Side-chain swaps in a minibinder against a PaaI family thioesterase

A proline in a surface loop, directly after a pair of leucines on a strand, marked the site studied on this PaaI family thioesterase from Erythrobacteraceae. The binder was a helical protein of 93 residues. Nothing here was measured: every structure and every effect on binding was predicted.

Target sequence: MSTRDGTLLPCPDQPGWQEWHVPGPFNRDILGRLLVRDAGDGTARTRIDPLPHMGNVAGYVHGGIISAFADVSLFAGPGILLGKDFAAATTIELSVQFVGAGSMDQPLEAIVSVLRETGRMIFIQGRIVQGDSPVAGFSGIVRKLSA

Starting binder sequence: LERLLRSLLRALRRLRRAKTPEERERELAQAIRAWRRFERRVRRLQRSGDAADRAELREFEEYFGMGPDEFLERFRAAFEYEARRLRAEARND

Predicted complex (target, then binder):
Amino acid sequence: MSTRDGTLLPCPDQPGWQEWHVPGPFNRDILGRLLVRDAGDGTARTRIDPLPHMGNVAGYVHGGIISAFADVSLFAGPGILLGKDFAAATTIELSVQFVGAGSMDQPLEAIVSVLRETGRMIFIQGRIVQGDSPVAGFSGIVRKLSA
Amino acid sequence: LERLLRSLLRALRRLRRAKTPEERERELAQAIRAWRRFERRVRRLQRSGDAADRAELREFEEYFGMGPDEFLERFRAAFEYEARRLRAEARND
């Protein structure tokens, strides 16, 4: 299986959410459980819950975690919105604008939109929030590697 | 095993997207059938003395970070949740 593929698994302890499972120690140990749901308005919501190792020296969520969360959201969002199976894909471009500090005391959620899907590419835009507080904006392009 | 898992996951996607109680009931039934096919294959691999079958289960466990019994239970619990929702919706009709 490609390292960029994810699998939507049931998450019974979080009703309304699915788990976007990506194998490997980075997702298991660094990002932890990534949740995703169809928001019903054309967007997806992704979520991670902060863990102690994610903090920077000031006690906020490290920018590297914010960027990694944005990167995985480029796959999980289209995964639930477009019904992607075990198809392989890779990140072509990710741009992140860090606009606010991430609190360690609340979930990080992304609001993810597919701007366009072509035969080979998916163009994605999103923003990361905690409640009404903006944390980051992001955009990206993924290339589909197999049919 | 992967083919059966893909079939199960597609059935769950259809269930999540179903809009009417009739659609949801139909898709739930299909998801349960796909889960039972997947479960039967998992149980056969668990009983097998064949090295390739044991390797397939180990790869599955490594990929998902959980044993097959926990994995199957996630789906069973999800179906139980959906069945309760469907019964509640039928009472409101």

At the start, binder helix 1 lay across target Thr7, Pro10, Gln18 and the stretch from Leu81 to Phe86. Helix 3 met the target's N-terminus and His21, and helix 4 covered target Leu9 through Pro12. All swaps were in the binder, and each variant was built on and compared with the reference, the best design up to that point.

The first variant was Leu12Tyr, in helix 1, where the leucine had rested on target Pro10. Its predicted grip on the target was tighter than before, and it became the reference. The tyrosine kept Pro10 and reached target Gln18, forming a hydrogen bond to it while binder Arg16 lost its own. A ring with a polar tip probably suited a spot between a proline and an amide.

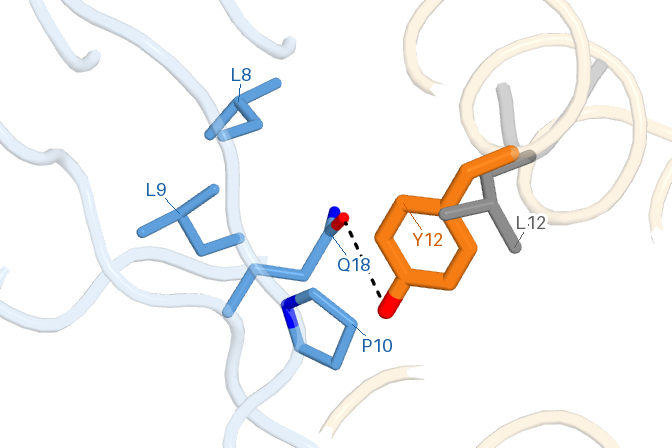
Leu12Tyr beside target Leu8, Leu9, Pro10 and Gln18, with the old side chain gray, the new one orange and target residues blue. The close-ups each come from a single predicted structure, whose polar contacts are dashed; only those that persist from model to model count as bonds in the text.

Next came Glu2Leu + Arg74Glu + Phe75Glu + Ala77Val. Glu2 had no lasting contact. In helix 4, Arg74 had hydrogen-bonded to the target's Pro10 backbone and formed a salt bridge with Glu19, Phe75 had covered target Leu9 and Pro10, and Ala77 had touched target Pro12. These swaps were expected to weaken the complex greatly and were dropped. The binder shifted to another pose, with Glu74 pairing with target Arg120 and Glu75 reaching target Thr118, Arg120 and Met121. Placing acids beside Glu19 and over a nonpolar patch plausibly spoiled the original fit.

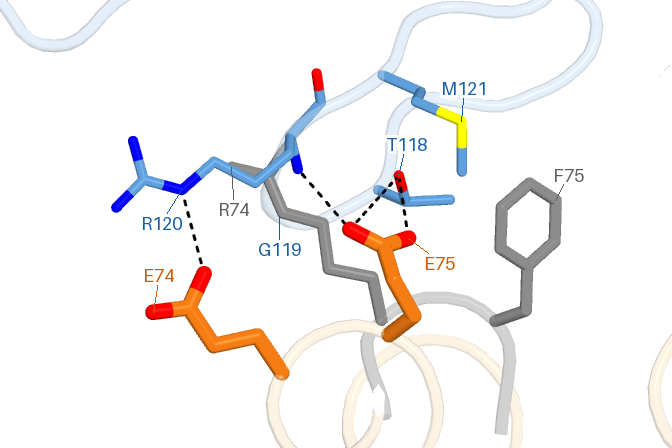
Arg74Glu + Phe75Glu with the two binders superimposed, near target Thr118, Gly119, Arg120 and Met121.

Tyr63His + Gly65Asp changed helix 3 and the following loop. Tyr63 had leaned on target His21 and Pro23, with a backbone hydrogen bond to His21, which Gly65 only grazed. The short version was likely better binding, and this became the reference. His63 kept the backbone bond and touched target Thr3 and Pro23, while Asp65 met target His21 and formed a salt bridge with Arg28. The new charge pair was an appealing explanation, though the swaps were not tested separately.

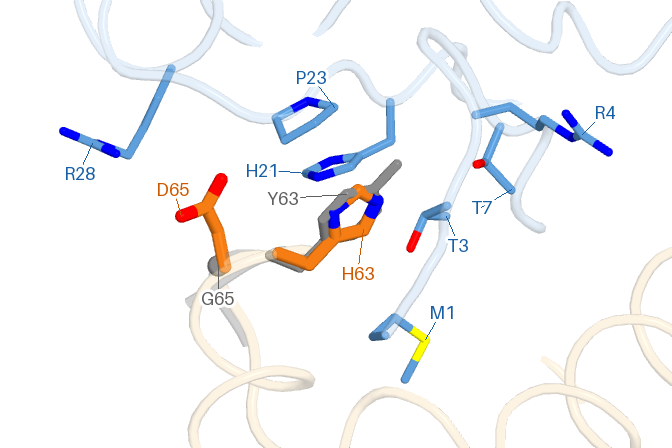
Tyr63His + Gly65Asp near target Met1, Thr3, His21, Pro23 and Arg28.

In Phe60Trp + Asp65Glu + Phe75Trp + Tyr81Phe, the old residues had touched, in order, target Met1, His21 and Arg28, Leu9 and Pro10, and Pro15. When this variant was modeled, the complex was about as stable as before, so the reference stayed. Glu65 preserved the Arg28 salt bridge and Phe81 still met Pro15, while Trp60 lost Met1 and Trp75 held only Pro10. Keeping each side chain's chemical class may have limited the effect, or gains and losses may have canceled.

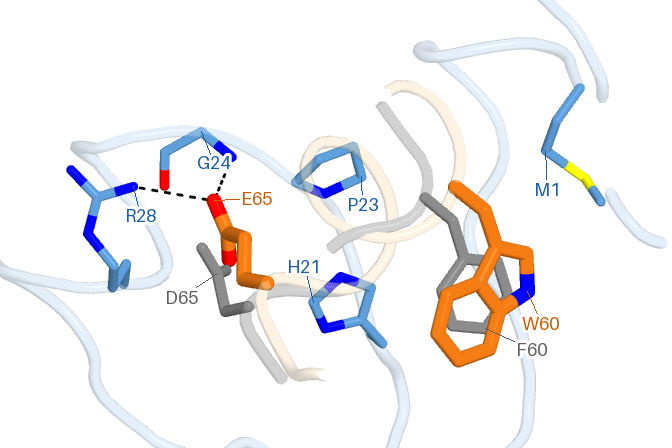
Asp65Glu and Phe60Trp near target Met1, His21, Pro23, Gly24 and Arg28.

Arg16Ile + Arg17Met + His63Tyr + Ala78Gly followed. The two helix 1 arginines had hydrogen-bonded to the target backbone, Arg16 at Pro15 and Gly16 and Arg17 at Ile80. His63 had touched target Thr3 and Pro23, and Ala78 had sat on target Pro10. Predicted affinity went up, and all four swaps were carried forward. Ile16 lay against target Gln18 and Ile80, Met17 against Leu82 and Gly83, and the restored Tyr63 against Met1 and Pro23. Gly78 only brushed the target's Pro10 and Pro12, while binder Tyr12 gained target Leu8 and Leu9. Nonpolar side chains may have matched the Ile80 and Leu82 surface better than arginines, but no single swap could be credited.

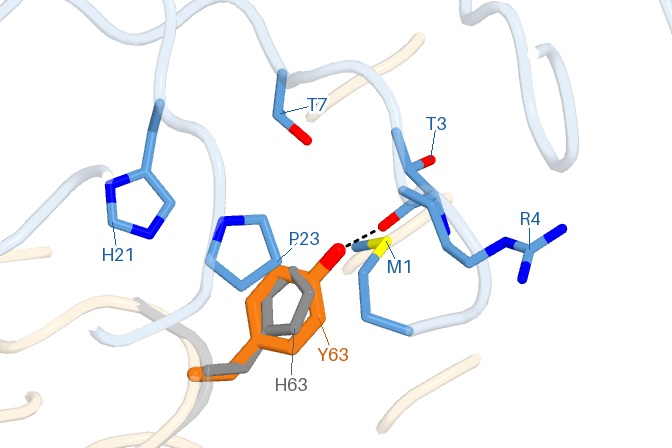
His63Tyr near target Met1, Thr3, His21 and Pro23.

Phe60Leu altered a helix 3 residue that no longer held any steady contact. The variant's modeled grip was about as tight as before, and it was not kept. The leucine also stayed off the target, which probably explained the indifference.

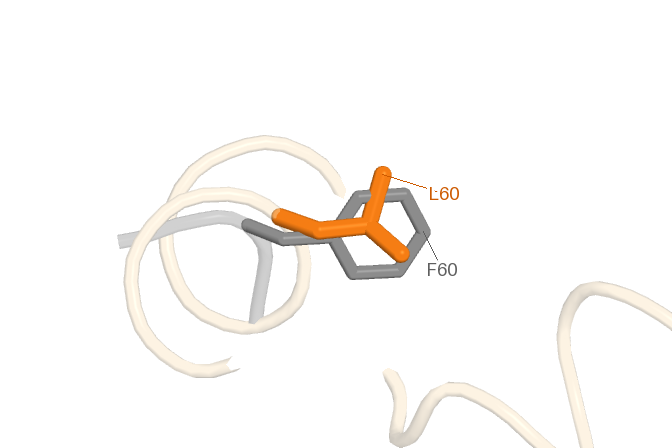
Phe60Leu, with no target residue near enough to be drawn.

Tyr63Val removed the ring that had lain against target Met1 and Pro23, at the position whose backbone bonded to His21. This was expected to leave the complex essentially unchanged, and the reference kept its tyrosine. Valine retained all those contacts and added target Thr3. Since a backbone hydrogen bond needs no particular side chain, the ring appeared dispensable.

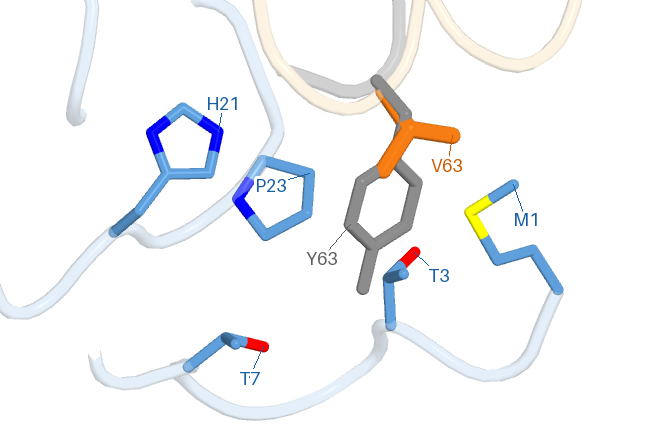
Tyr63Val near target Met1, Thr3, Thr7, His21 and Pro23.

Leu5Ala + Met17Phe + Arg74Phe + Gly78Phe involved helices 1 and 4. Leu5 had touched target Met1, and Met17 target Leu82 and Gly83. Arg74 had bonded to target Pro10 and Glu19, with Gly78 skimming the prolines nearby. In short, binding was likely much worse, and the variant was discarded. It could not be placed reliably on the target, so no new contacts could be read. Phenylalanine could not supply the arginine's polar bonds, and a ring at 78 may have crowded the loop.

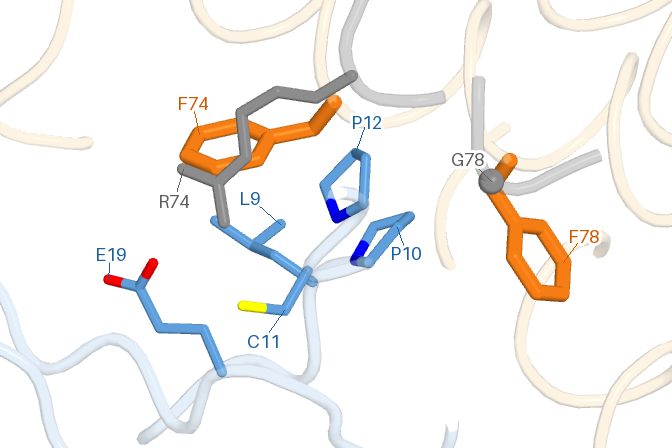
Arg74Phe + Gly78Phe near target Leu9, Pro10, Cys11, Pro12 and Glu19.

The next variant was Tyr12Val + Met17Tyr + Tyr63Phe + Arg74Gln. Tyr12 had spanned target Leu8, Leu9, Pro10 and Gln18. Met17 had met target Leu82 and Gly83, Tyr63 target Met1, His21 and Pro23, and Arg74 the target's proline loop and Glu19. In the model the complex was severely destabilized, and the reference stood. Again no trustworthy pose emerged. Shrinking residue 12 and neutralizing residue 74 were plausible causes, while Tyr63Phe seemed less suspect, given that valine had been tolerated there.

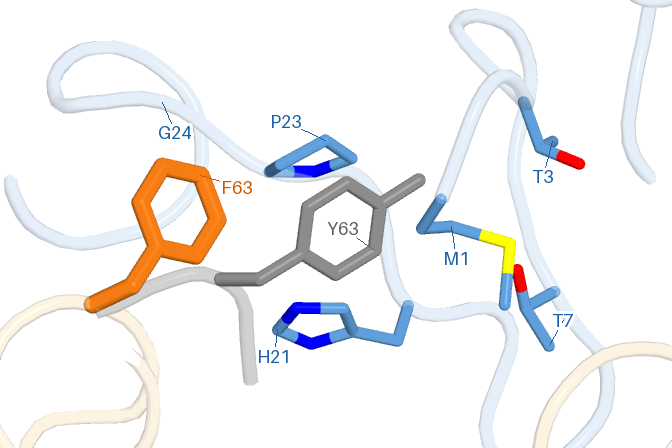
Tyr63Phe overlaid on the reference pose, near target Met1, Thr3, His21 and Pro23.

Glu2Gln + Arg74Tyr replaced a glutamate that had bonded to the target's Met1 backbone and the arginine that had bridged target Pro10 and Glu19. Predicted affinity went down, and neither swap was kept. Gln2 made no lasting contact, and binder Tyr63 lost its hold on the target. Tyr74 lay against target Leu9 and Pro10 and hydrogen-bonded to Glu19, but lacked the salt bridge and the bond to the Pro10 backbone. A neutral hydroxyl was probably a poor substitute for the charged group, although Glu2Gln may have contributed.

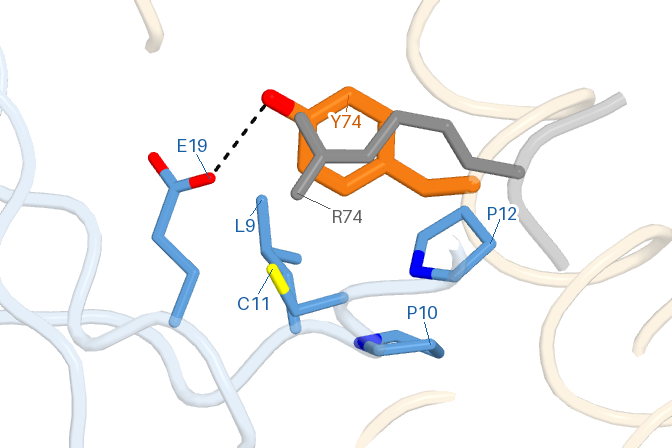
Arg74Tyr near target Leu9, Pro10, Cys11, Pro12 and Glu19.

Pro21Leu changed a residue in binder helix 2 that lay away from the interface. The computed grip was neither clearly tighter nor looser, so the swap was left behind. The leucine stayed clear of the target too. Binder Glu2 lost its bond to target Met1, suggesting that this bond mattered little.

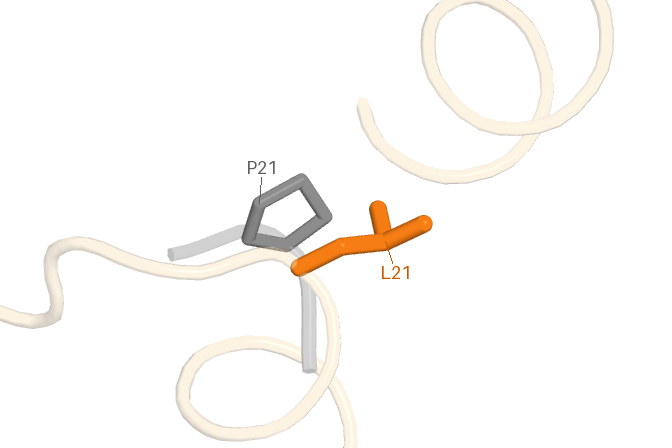
Binder Pro21Leu, with no target residue within drawing range.

In Arg13Val + Phe71Tyr + Gly78Arg + Tyr81Phe, Arg13 had bonded to the target's Gly83 backbone, Phe71 had rested on target Leu9, and Gly78 had grazed the proline loop. Tyr81 had touched target Pro15 and bonded to the Gly16 backbone. The set was expected to weaken the complex sharply and was dropped. Val13 still touched Gly83 but without the hydrogen bond, Tyr71 stayed on Leu9, Arg78 pressed on Pro10, and Phe81 came away from the target. The lost bonds and the bulk at 78 could each have cost something. Tyr81Phe had appeared earlier in a neutral variant, but before Tyr81 had its Gly16 bond.

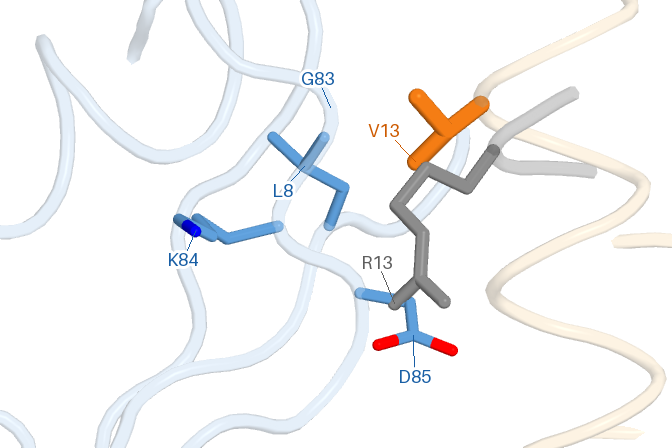
Arg13Val near target Leu8, Gly83, Lys84 and Asp85.

Tyr63Leu + Ala77Val + Gly78Met + Tyr81Trp came next. Tyr63 had met target Met1, His21 and Pro23, while the three helix 4 residues had lined the target loop from Pro10 to Gly16. The short version was likely worse binding, and the reference held. Leu63 kept the tyrosine's contacts, Val77 stayed on Pro12 and Met78 met Pro10, but Trp81 lost both Pro15 and Gly16. Larger side chains along this face of helix 4 may have kept it from settling against the loop.

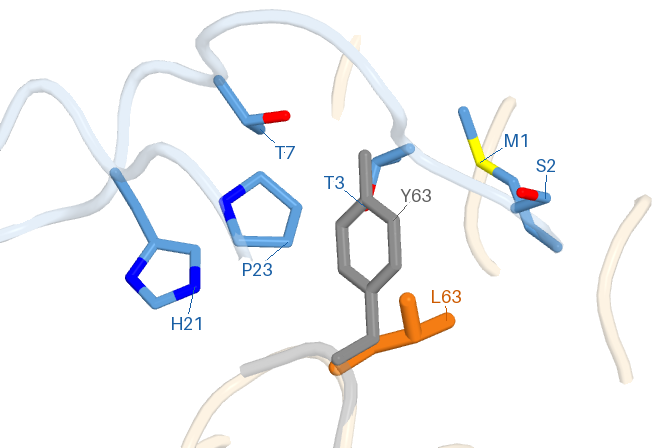
Tyr63Leu near target Met1, Ser2, Thr3, His21 and Pro23.

Tyr12Thr + Ile16Leu + Phe64Asn + Phe75Leu removed three rings that had all touched target Leu9, along with the isoleucine lying on target Gln18 and Ile80. When this was modeled, the complex was destabilized, and the swaps were not kept. Thr12 only skimmed target Leu8 and Pro10, Asn64 made just a backbone bond to His21, and Leu75 held Pro10 alone. Leu16 spread onto Leu8, Leu9 and Pro10, but apparently could not make up for the lost aromatic cover.

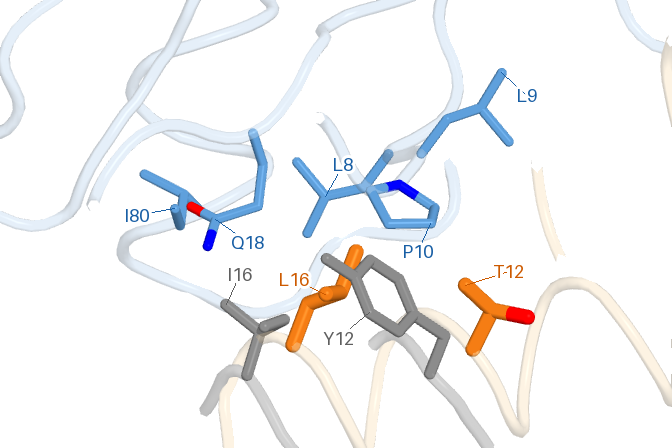
Ile16Leu and Tyr12Thr near target Leu8, Leu9, Pro10, Gln18 and Ile80.

Phe75Ile changed only the helix 4 ring that had covered target Leu9 and Pro10. Predicted affinity fell steeply, and the phenylalanine stayed. Isoleucine touched Pro10 but not Leu9. That loss did not fully explain the result, since tryptophan had also lost Leu9 in a variant that broke even. A broad aromatic face may have been what counted, and a beta-branched side chain may also have sat poorly in the helix.

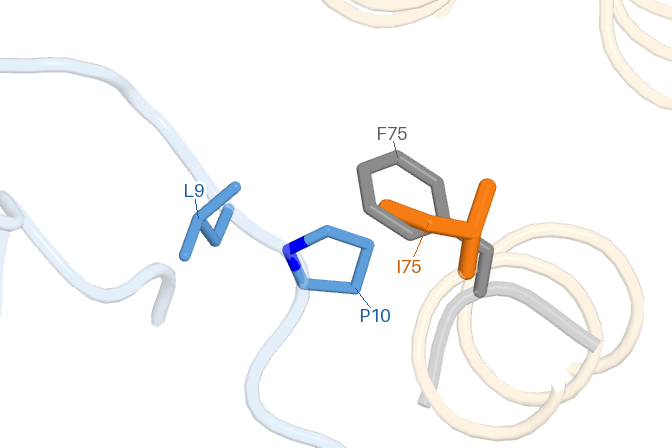
Phe75Ile beside target Leu9 and Pro10.

Ala52Asp + Arg58Lys changed two helix 3 residues that had no regular contact with the target. The predicted grip was much the same as before, and the reference was retained. Neither new side chain reached the target, which probably accounted for the result.

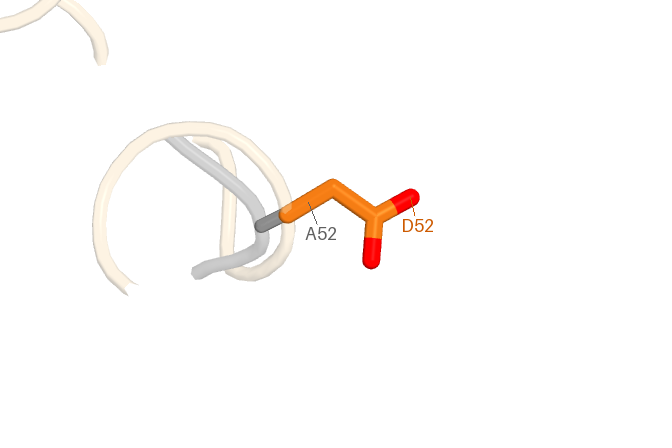
Ala52Asp, with no target residue close enough to appear.

The best design overall was the reference set by the fifth variant. It differed from the start by Leu12Tyr + Arg16Ile + Arg17Met + Gly65Asp + Ala78Gly, with position 63 back at tyrosine. It was predicted to bind far better than the starting design, through a confidently modeled interface.

Final binder sequence: LERLLRSLLRAYRRLIMAKTPEERERELAQAIRAWRRFERRVRRLQRSGDAADRAELREFEEYFDMGPDEFLERFRAGFEYEARRLRAEARND

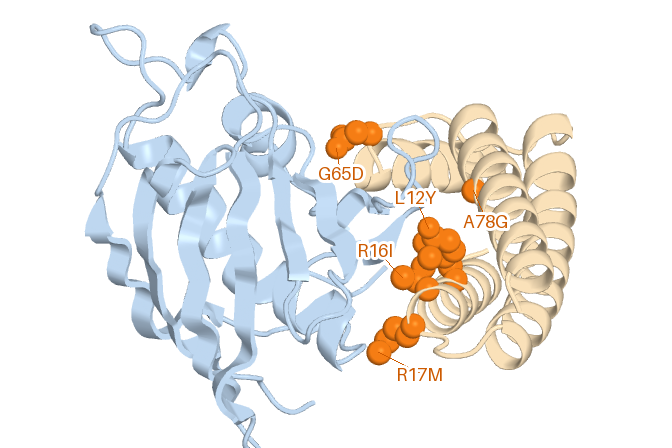
The whole final complex, with the target pale blue, the binder pale orange and side chains that differ from the start as orange spheres.

The predictions favored aromatic cover over target Leu9 and Pro10, supplied by binder Tyr12, Phe64, Phe71 and Phe75. Single swaps supported tyrosine over leucine at 12 and phenylalanine over isoleucine at 75. The remaining preferences came mostly from combined swaps and were less certain. They included nonpolar side chains at binder 16 and 17, facing target Ile80 and Leu82, and an acid at 65, facing target Arg28. Binder Arg74 seemed worth keeping for target Glu19 and the Pro10 backbone, since every variant that replaced it fared worse. Binder Arg13 and Tyr81 added hydrogen bonds to the target backbone at Gly83 and Gly16.

Binder position 63, bonded through its backbone, accepted varied side chains, and swaps away from the interface changed little. The changes to avoid, on these predictions, were losing the positive charge at 74, replacing the rings at 12 and 75 with smaller side chains, and putting bulk at 78 against the target's proline loop.